Engineer: We have a 64-residue minibinder against an ABC transporter domain-containing protein from Gammaproteobacteria. How does the starting design sit?

Target sequence: MDTLITLKNLNFRVDEKIIFEKLSLKIYLNRITEVRGNNGSGKSTLLKLLCEEITSESNTSSNHKNLEISYLGHKNALIEELTFKENFELNSIKIDKSLSEDLGVFSLRNHKINNLSFGEKRKIALLRVFQSSRKIWVLDEPFAGLDETSIEMVKKILFQHLSNQGTIITSNHQEKITESLKIDLGDKNG

Starting design: MKKKIVKELKKALKENGLYDEDDDDEIEEIVEDFVENNYGLSYKTKFKRLLKIFLAIKKKRKKK

Backbone model:
């Protein structure tokens, strides 16, 4: 298995709070890796740290230039006063009719984001990642707010990306992802 | 880097007569979201895309 990144004895702080101390892990290419742990264990922080470390210029310059990551966190990062279509146009993305129909959102393309439900906004934000053409996706709680049909479709898309030589790093605590590699941040008992 | 991009965007918006200080929080939020969602892009690419985003937003608000 080819290694995407290795962290060895990493110490990480936000302000004066120690978030990770002597953290060691490996992430592999062409796998789905799940970061697991209780709320407050640092899952979101680790995902963002991984994005920064993977794309850092401290790696080789040629390999670093070819590594781009699409990240989706808890915020959908959509411009609320613009339509779904307009949001995609700002990122030079043409809405893929088939993929957006699979997620049940194609018909919403001319609706302003602020008129949509949370689940609809989440699927549109996920679609932005799916259509990014990037090999590496980092998704923080991608299933939150989705109904069962949408969850199964998102899982299918994740496996299709994997089969197309993609790499996925994700957090989730609700859904079973078959054949994922797991990184456990442990329990934090308050 | 986020502070540098915000500063240069404000400067470019001022030069185009489109800067409004009431937009500062929105500028910071959109820049933060864009940078957070797009790792591995060069500074030049980030700035160019963000500037296009803000110009498009301003164009739409002007039509209201």
């Amino acid at each position: 298995m080819d290694t995407l990144i290795t962290l060895k004895n990493l110490n990480f702080r936000v302000d004066e709070k120690i978030i990770f101390e002597k953290l060691s892990l490996k992430i592999y290419l062409n796998r789905i890796t799940e970061v697991r742990g209780n709320n407050g264990s640092g899952k979101s922080t680790l995902l963002k740290l991984l994005c920064e470390e993977i794309t850092s210029e401290s790696n080789t310059s040629s390999n670093h230039k070819n590594l781009e990551i699409s990240y989706l966190g808890h915020k959908n990062a959509l411009i609320e006063e613009l339509t779904f279509k307009e949001n995609f146009e700002l990122n030079s993305i043409k809405i893929d009719k088939s993929l957006s129909e699979d997620l049940g959102v194609f018909s919403l393309r001319n609706h302003k984001i602020n008129n949509l439900s949370f689940g609809e906004k989440r699927k549109i934000a996920l679609l932005r990642v799916f259509q990014s053409s990037r090999k590496i996706w980092v998704l923080d709680e991608p299933f939150a707010g989705l109904d069962e049909t949408s969850i199964e479709m998102v899982k299918k898309i994740l496996f299709q990306h994997l089969s197309n030589q993609g790499t996925i790093i994700t957090s989730n605590h609700q859904e079973k992802i078959t054949e994922s590699l797991k990184i456990d941040l442990g329990d934090k008992n308050g | 880097m986020k502070k540098k991009i915000v500063k240069e965007l404000k400067k470019a918006l001022k030069e185009n007569g489109l800067y409004d200080e009431d937009d500062d929080d929105e500028i910071e939020e959109i820049v933060e979201d864009f940078v957070e969602n797009n790792y591995g892009l060069s500074y030049k690419t980030k700035f160019k895309r963000l500037l296009k985003i803000f110009l498009a937003i301003k164009k739409k608000r002007k039509k209201k």

Analyst: The binder's second helix and the loop after it lie along the target's Lys48, Tyr71 and Lys75. Its third helix faces the target's Ile79, Leu82 and Leu90, with salt bridges nearby. Every structure and binding effect here is a computational prediction, not a measurement. Each trial is compared with the baseline, the best design so far.

Engineer: Would changing glutamate 36 to glutamine, in the second helix, make a stronger or a weaker candidate?

Analyst: Weaker, the prediction says. The binder's Glu36 rests against the target's Lys48 and Tyr71 and forms a salt bridge with that lysine. Glutamine is similar in size but neutral, and only grazes them, so the charge probably holds this side chain in place.

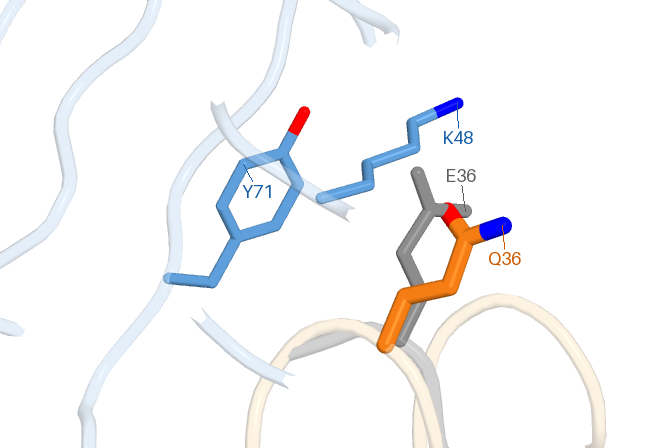
Glutamate 36 to glutamine, with the old side chain in gray, the new one in orange and the target's Lys48 and Tyr71 in blue. Each close-up shows one of several predicted models, with close polar atoms joined by dashes; the text goes by what most predictions agree on, which may be fewer bonds.

Engineer: Does arginine 61 to isoleucine, late in the third helix, leave binding intact?

Analyst: Yes, predicted binding is essentially untouched. Arg61 pairs with the target's Glu81, while isoleucine finds no lasting contact. That salt bridge seems dispensable, as exposed ones often are when water competes for the charges. The baseline keeps arginine.

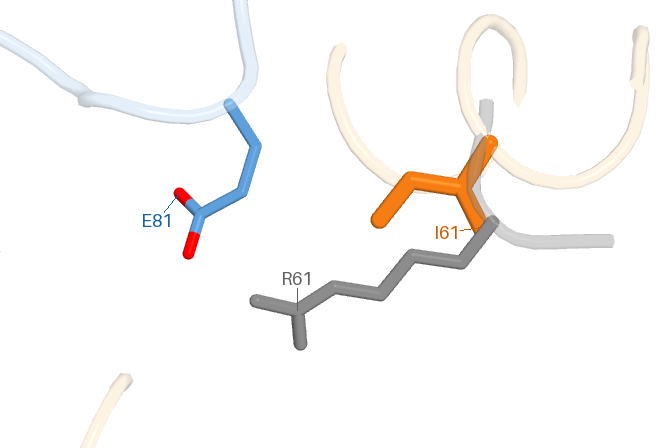
Arginine 61 to isoleucine, beside the target's Glu81.

Engineer: With leucine 41 to glutamate, in the loop, does the binder hold on as well as before?

Analyst: Yes, about as well in the model. Leu41 leans on the target's Glu68. Glutamate brings a like charge close to that residue, but also forms a salt bridge with the target's Arg134. The two effects may cancel, and leucine stays.

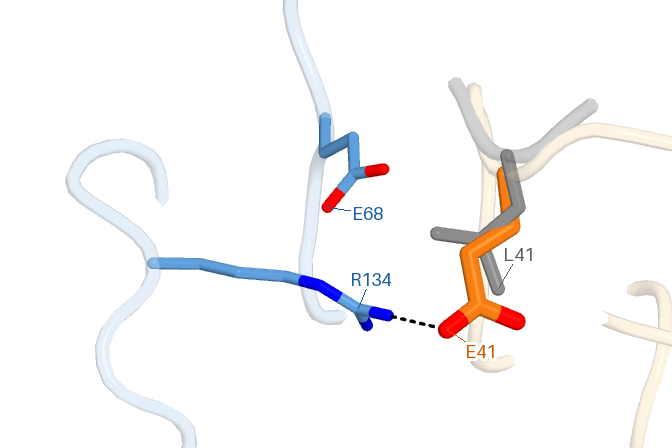
Leucine 41 to glutamate, with the target's Glu68 and Arg134.

Engineer: Does isoleucine 57 to asparagine, in the third helix, reduce affinity?

Analyst: Yes, predicted affinity falls sharply. Ile57 sits against the target's Ile79, a pairing of two nonpolar side chains. With asparagine, the binder has no reliable placement, so there are no new contacts to describe. A polar amide probably suits this greasy patch poorly.

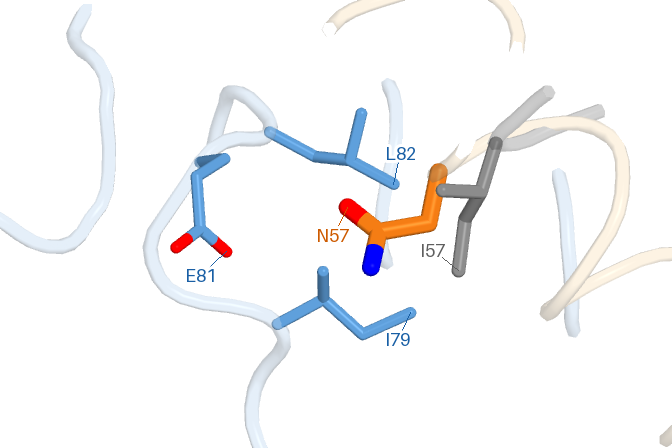
Isoleucine 57 to asparagine, near the target's Ile79, Glu81 and Leu82.

Engineer: Is the candidate stronger or weaker with asparagine 37 to tyrosine, at the end of the second helix?

Analyst: Weaker, as modelled. Asn37 makes a backbone-to-backbone hydrogen bond with the target's Tyr71. Tyrosine keeps it, adds contact with the target's Tyr71, Leu72 and Ala77, and hydrogen-bonds to the backbone of Gly73 and Lys75. Those gains don't explain the decline, though fitting so large a ring may carry a cost.

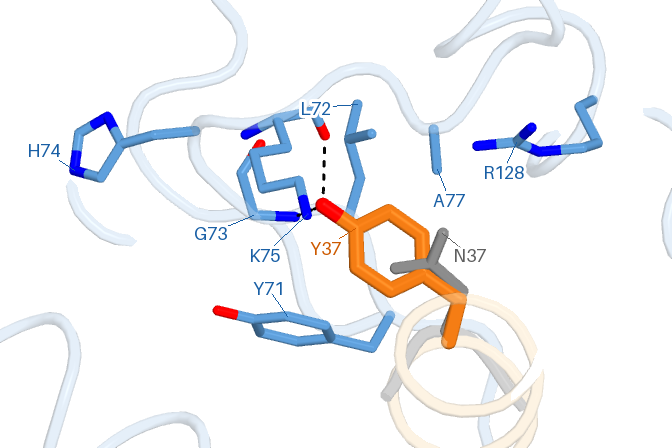
Asparagine 37 to tyrosine, among the target's Tyr71, Leu72, Gly73, Lys75 and Ala77.

Engineer: Does binding survive aspartate 33 to asparagine, in the same helix?

Analyst: It is predicted to be impaired. Asp33 touches the target's Ala77 and forms a salt bridge with Lys75. Asparagine keeps the first contact but has no charge for the second, which suggests that the bridge helps in this baseline.

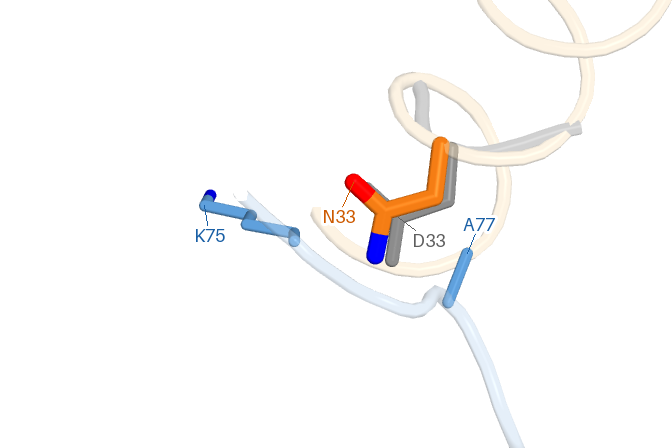
Aspartate 33 to asparagine, beside the target's Lys75 and Ala77.

Engineer: With asparagine 37 to alanine, does it still hold onto the target as well?

Analyst: Yes, and even better, according to the prediction. The backbone bond to the target's Tyr71 remains, since it needs no particular side chain. Elsewhere, the binder's Lys60 stops packing against the target's Glu86. No new contact at position 37 accounts for the gain, but given the tyrosine result, a small, helix-friendly residue may fit best. Ala37 joins the baseline.

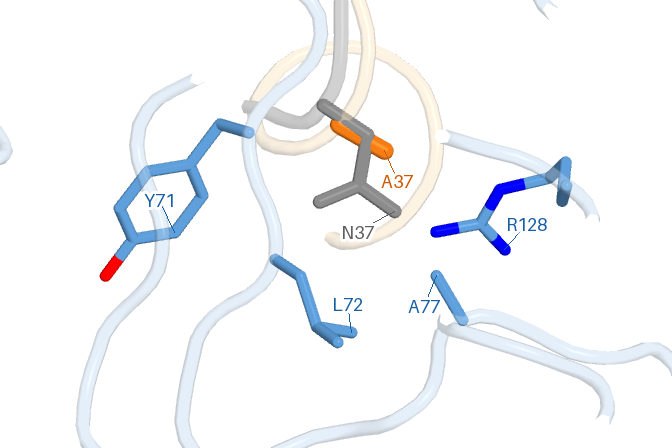
Asparagine 37 to alanine, near the target's Tyr71, Leu72, Ala77 and Arg128.

Engineer: Does tyrosine 39 to arginine, in the loop, lower affinity?

Analyst: Yes, the computed loss is large. Tyr39 nestles against the target's Cys51, Glu52 and Tyr71, and its backbone bonds to that of Ile69. Arginine still touches Cys51 and gains a salt bridge with Glu52, but loses Tyr71 and the backbone bond. The binder's Asn38 also stops packing against the target's Arg134, and its Arg49 loses a hydrogen bond that the baseline makes to Asn91. The ring appears to seat the loop in a way that a charge pair cannot.

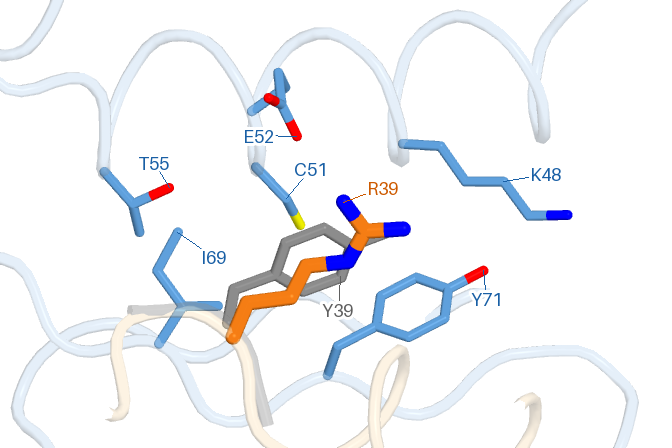
Tyrosine 39 to arginine, with the target's Cys51, Glu52, Ile69 and Tyr71.

Engineer: Would leucine 41 to tyrosine give a stronger or a weaker candidate?

Analyst: Much weaker, the model suggests. Tyrosine keeps leucine's contact with the target's Glu68 and adds packing and a hydrogen bond with Arg134, while the binder's Arg49 loses its bond to Asn91. These contacts hardly explain so large a drop. Since glutamate is tolerated here, the ring's bulk is a likelier cause than its polar tip.

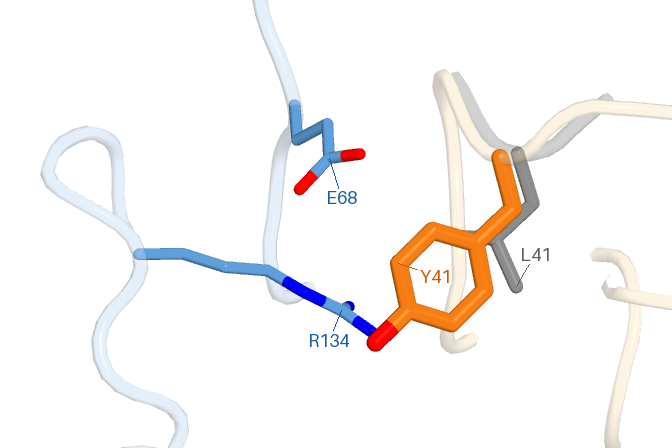
Leucine 41 to tyrosine, with the target's Glu68 and Arg134.

Engineer: Does alanine 56 to tyrosine, in the third helix, leave binding intact?

Analyst: Yes, and it improves predicted binding. Ala56 reaches only the target's Leu90. Tyrosine lies across Leu82, Glu86 and Leu90, and hydrogen-bonds to Glu86. The binder's Ile30 and Ile53 lose touch with the target's Ile79, and its Lys60 with Leu82. Covering the leucines while giving the hydroxyl a partner apparently outweighs those losses. The baseline now carries Tyr56 as well as Ala37.

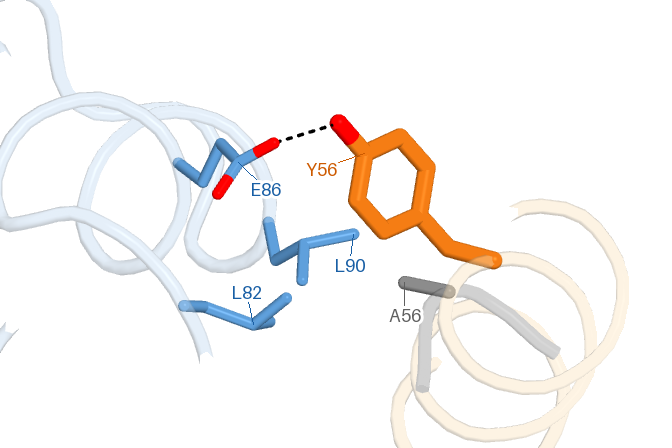
Alanine 56 to tyrosine, against the target's Leu82, Glu86 and Leu90.

Engineer: Does it hold on as well with arginine 49 to serine, earlier in that helix?

Analyst: Yes, just about as well, by the prediction. Arg49 hydrogen-bonds to the target's Asn91 but sits near the like charge of Arg134. Serine has no lasting contact, so it may shed a benefit and a penalty together. This also makes the lost Asn91 bond a doubtful explanation for the earlier drops. Arginine stays.

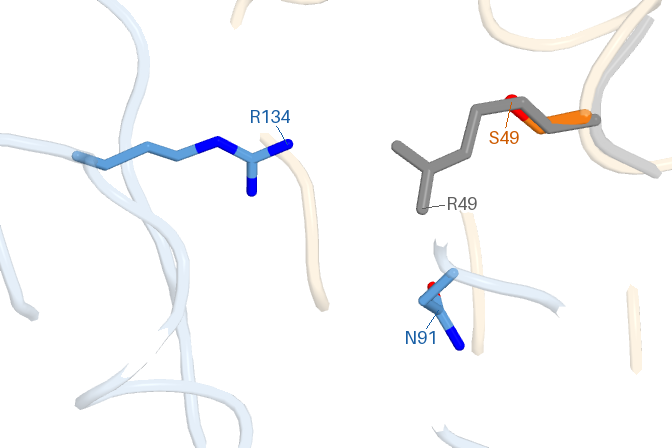
Arginine 49 to serine, near the target's Asn91 and Arg134.

Engineer: Does leucine 18 to tyrosine, in the loop after the first helix, reduce affinity?

Analyst: No, computed affinity stays about where it is. Neither residue engages the target, so the ring has nothing there to work with. The change isn't kept.

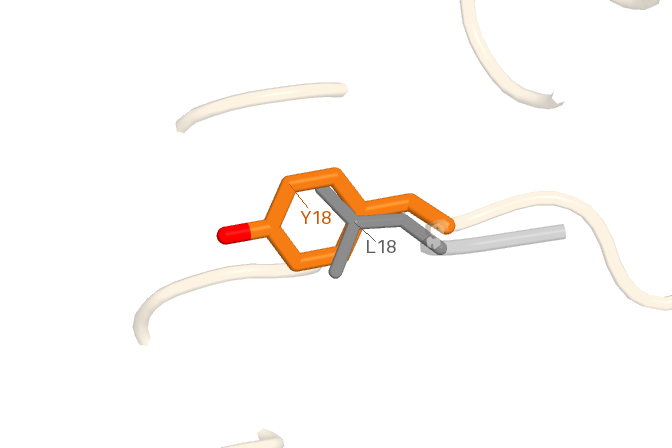
Leucine 18 to tyrosine, with no target residue close enough to be drawn.

Engineer: Stronger or weaker with lysine 4 to glutamate, in the first helix?

Analyst: Neither; the predictions look equivalent. This position is away from the target with either side chain, which is probably why even reversing its charge matters little. The baseline stands.

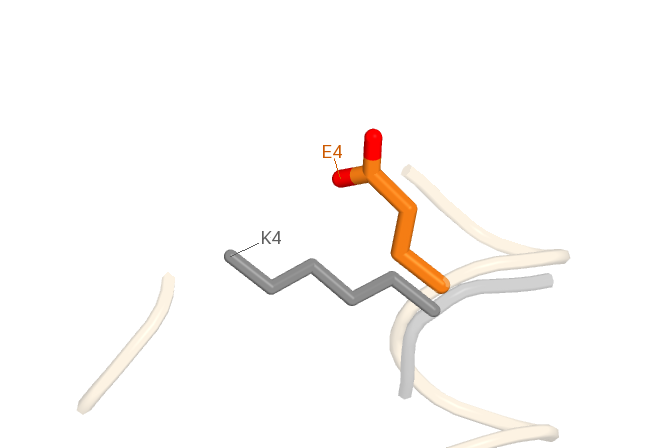
Lysine 4 to glutamate, with no target residue near enough to show.

Engineer: Is binding preserved with glutamate 29 to aspartate, in the second helix?

Analyst: Yes, it is expected to be much the same. Glu29 pairs with the target's Lys75 in the starting design, but only brushes it in this baseline. The shorter aspartate makes no regular contact, and there seems to be little to lose. Glutamate stays.

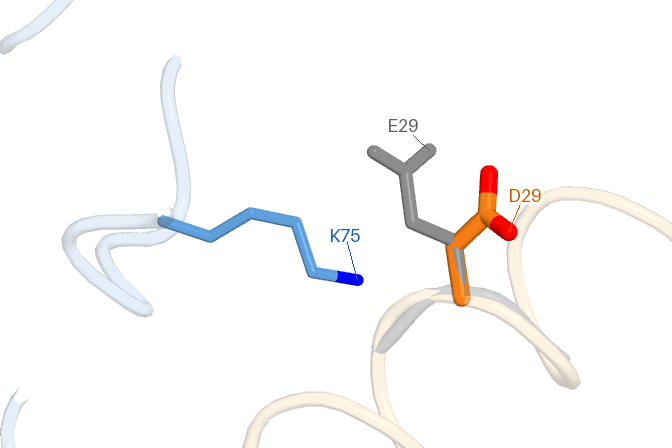
Glutamate 29 to aspartate, near the target's Lys75.

Engineer: With isoleucine 53 to phenylalanine, in the third helix, does it hold on as well?

Analyst: No, it is predicted to hold on far less well. Ile53 rests on the target's Leu90, and phenylalanine reaches Ile79 and Leu82 too. But the binder's Ile57 loses its contact with Ile79, and Arg49 its bond to Asn91. The ring may crowd a patch that Tyr56 already occupies, displacing the useful Ile57.

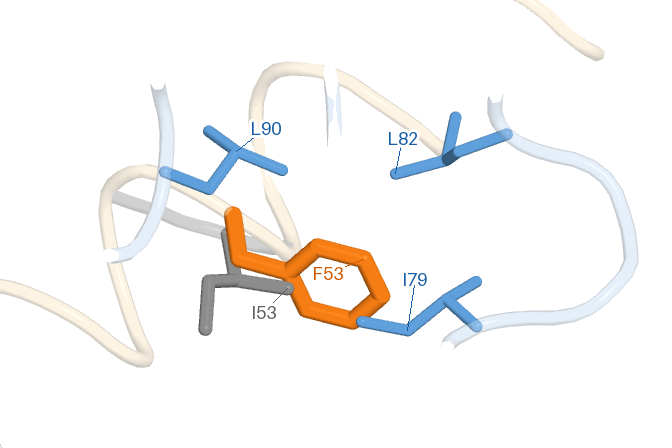
Isoleucine 53 to phenylalanine, against the target's Ile79, Leu82 and Leu90.

Engineer: On the present baseline, does aspartate 33 to asparagine reduce affinity?

Analyst: No, this time predicted affinity is about unchanged. As before, the contact with the target's Ala77 survives and the salt bridge with Lys75 goes, so the local contacts don't explain the difference. With Ala37 and Tyr56 present, the binder may depend less on that bridge. The baseline keeps aspartate.

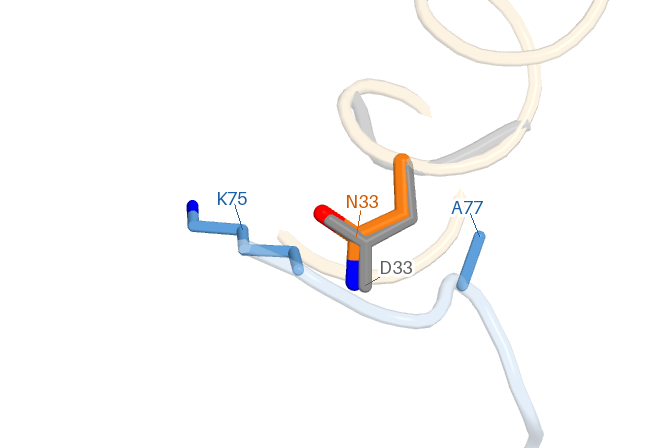
Aspartate 33 to asparagine, with the target's Lys75 and Ala77.

Engineer: Would glycine 40 to lysine, in the loop beside Tyr39, make it stronger or weaker?

Analyst: Far weaker, the prediction says. Gly40 just skims the target's Thr55, Leu67 and Glu68, and with lysine the model cannot place the binder with confidence. There may be no room for a long side chain, or the loop may need a backbone shape that glycine adopts easily.

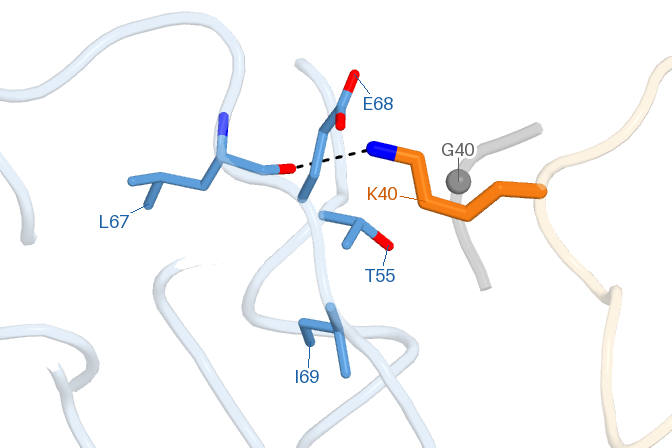
Glycine 40 to lysine, near the target's Thr55, Leu67, Glu68 and Ile69.

Engineer: Which design comes out best overall?

Analyst: The one with asparagine 37 to alanine and alanine 56 to tyrosine. It is predicted to bind far better than the start, with a confidently modelled interface.

Final design: MKKKIVKELKKALKENGLYDEDDDDEIEEIVEDFVEANYGLSYKTKFKRLLKIFLYIKKKRKKK

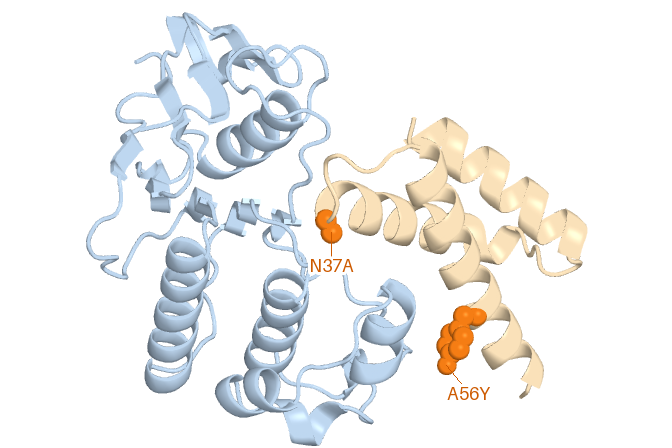
The final complex, with the target in pale blue, the binder in pale orange and the changed side chains, Ala37 and Tyr56, as orange spheres.

Engineer: So what does this target want from a binder?

Analyst: The predictions favor two anchoring regions. In the first, binder positions 37 and 39 make backbone bonds to the target's Tyr71 and Ile69. They favor a small residue at 37, a tyrosine ring at 39 and glycine at 40, with an acid at 36 for the target's Lys48. In the second, they favor nonpolar cover for the target's Ile79, Leu82 and Leu90: isoleucines at 53 and 57, and a tyrosine at 56 that also bonds to Glu86.

An acid at binder position 33 helps in the starting design but seems optional later, and the arginines at 49 and 61 look replaceable. The predictions argue against rings at 37, 41 and 53, long basic side chains at 39 and 40, and a polar amide at 57, even where the change adds contacts.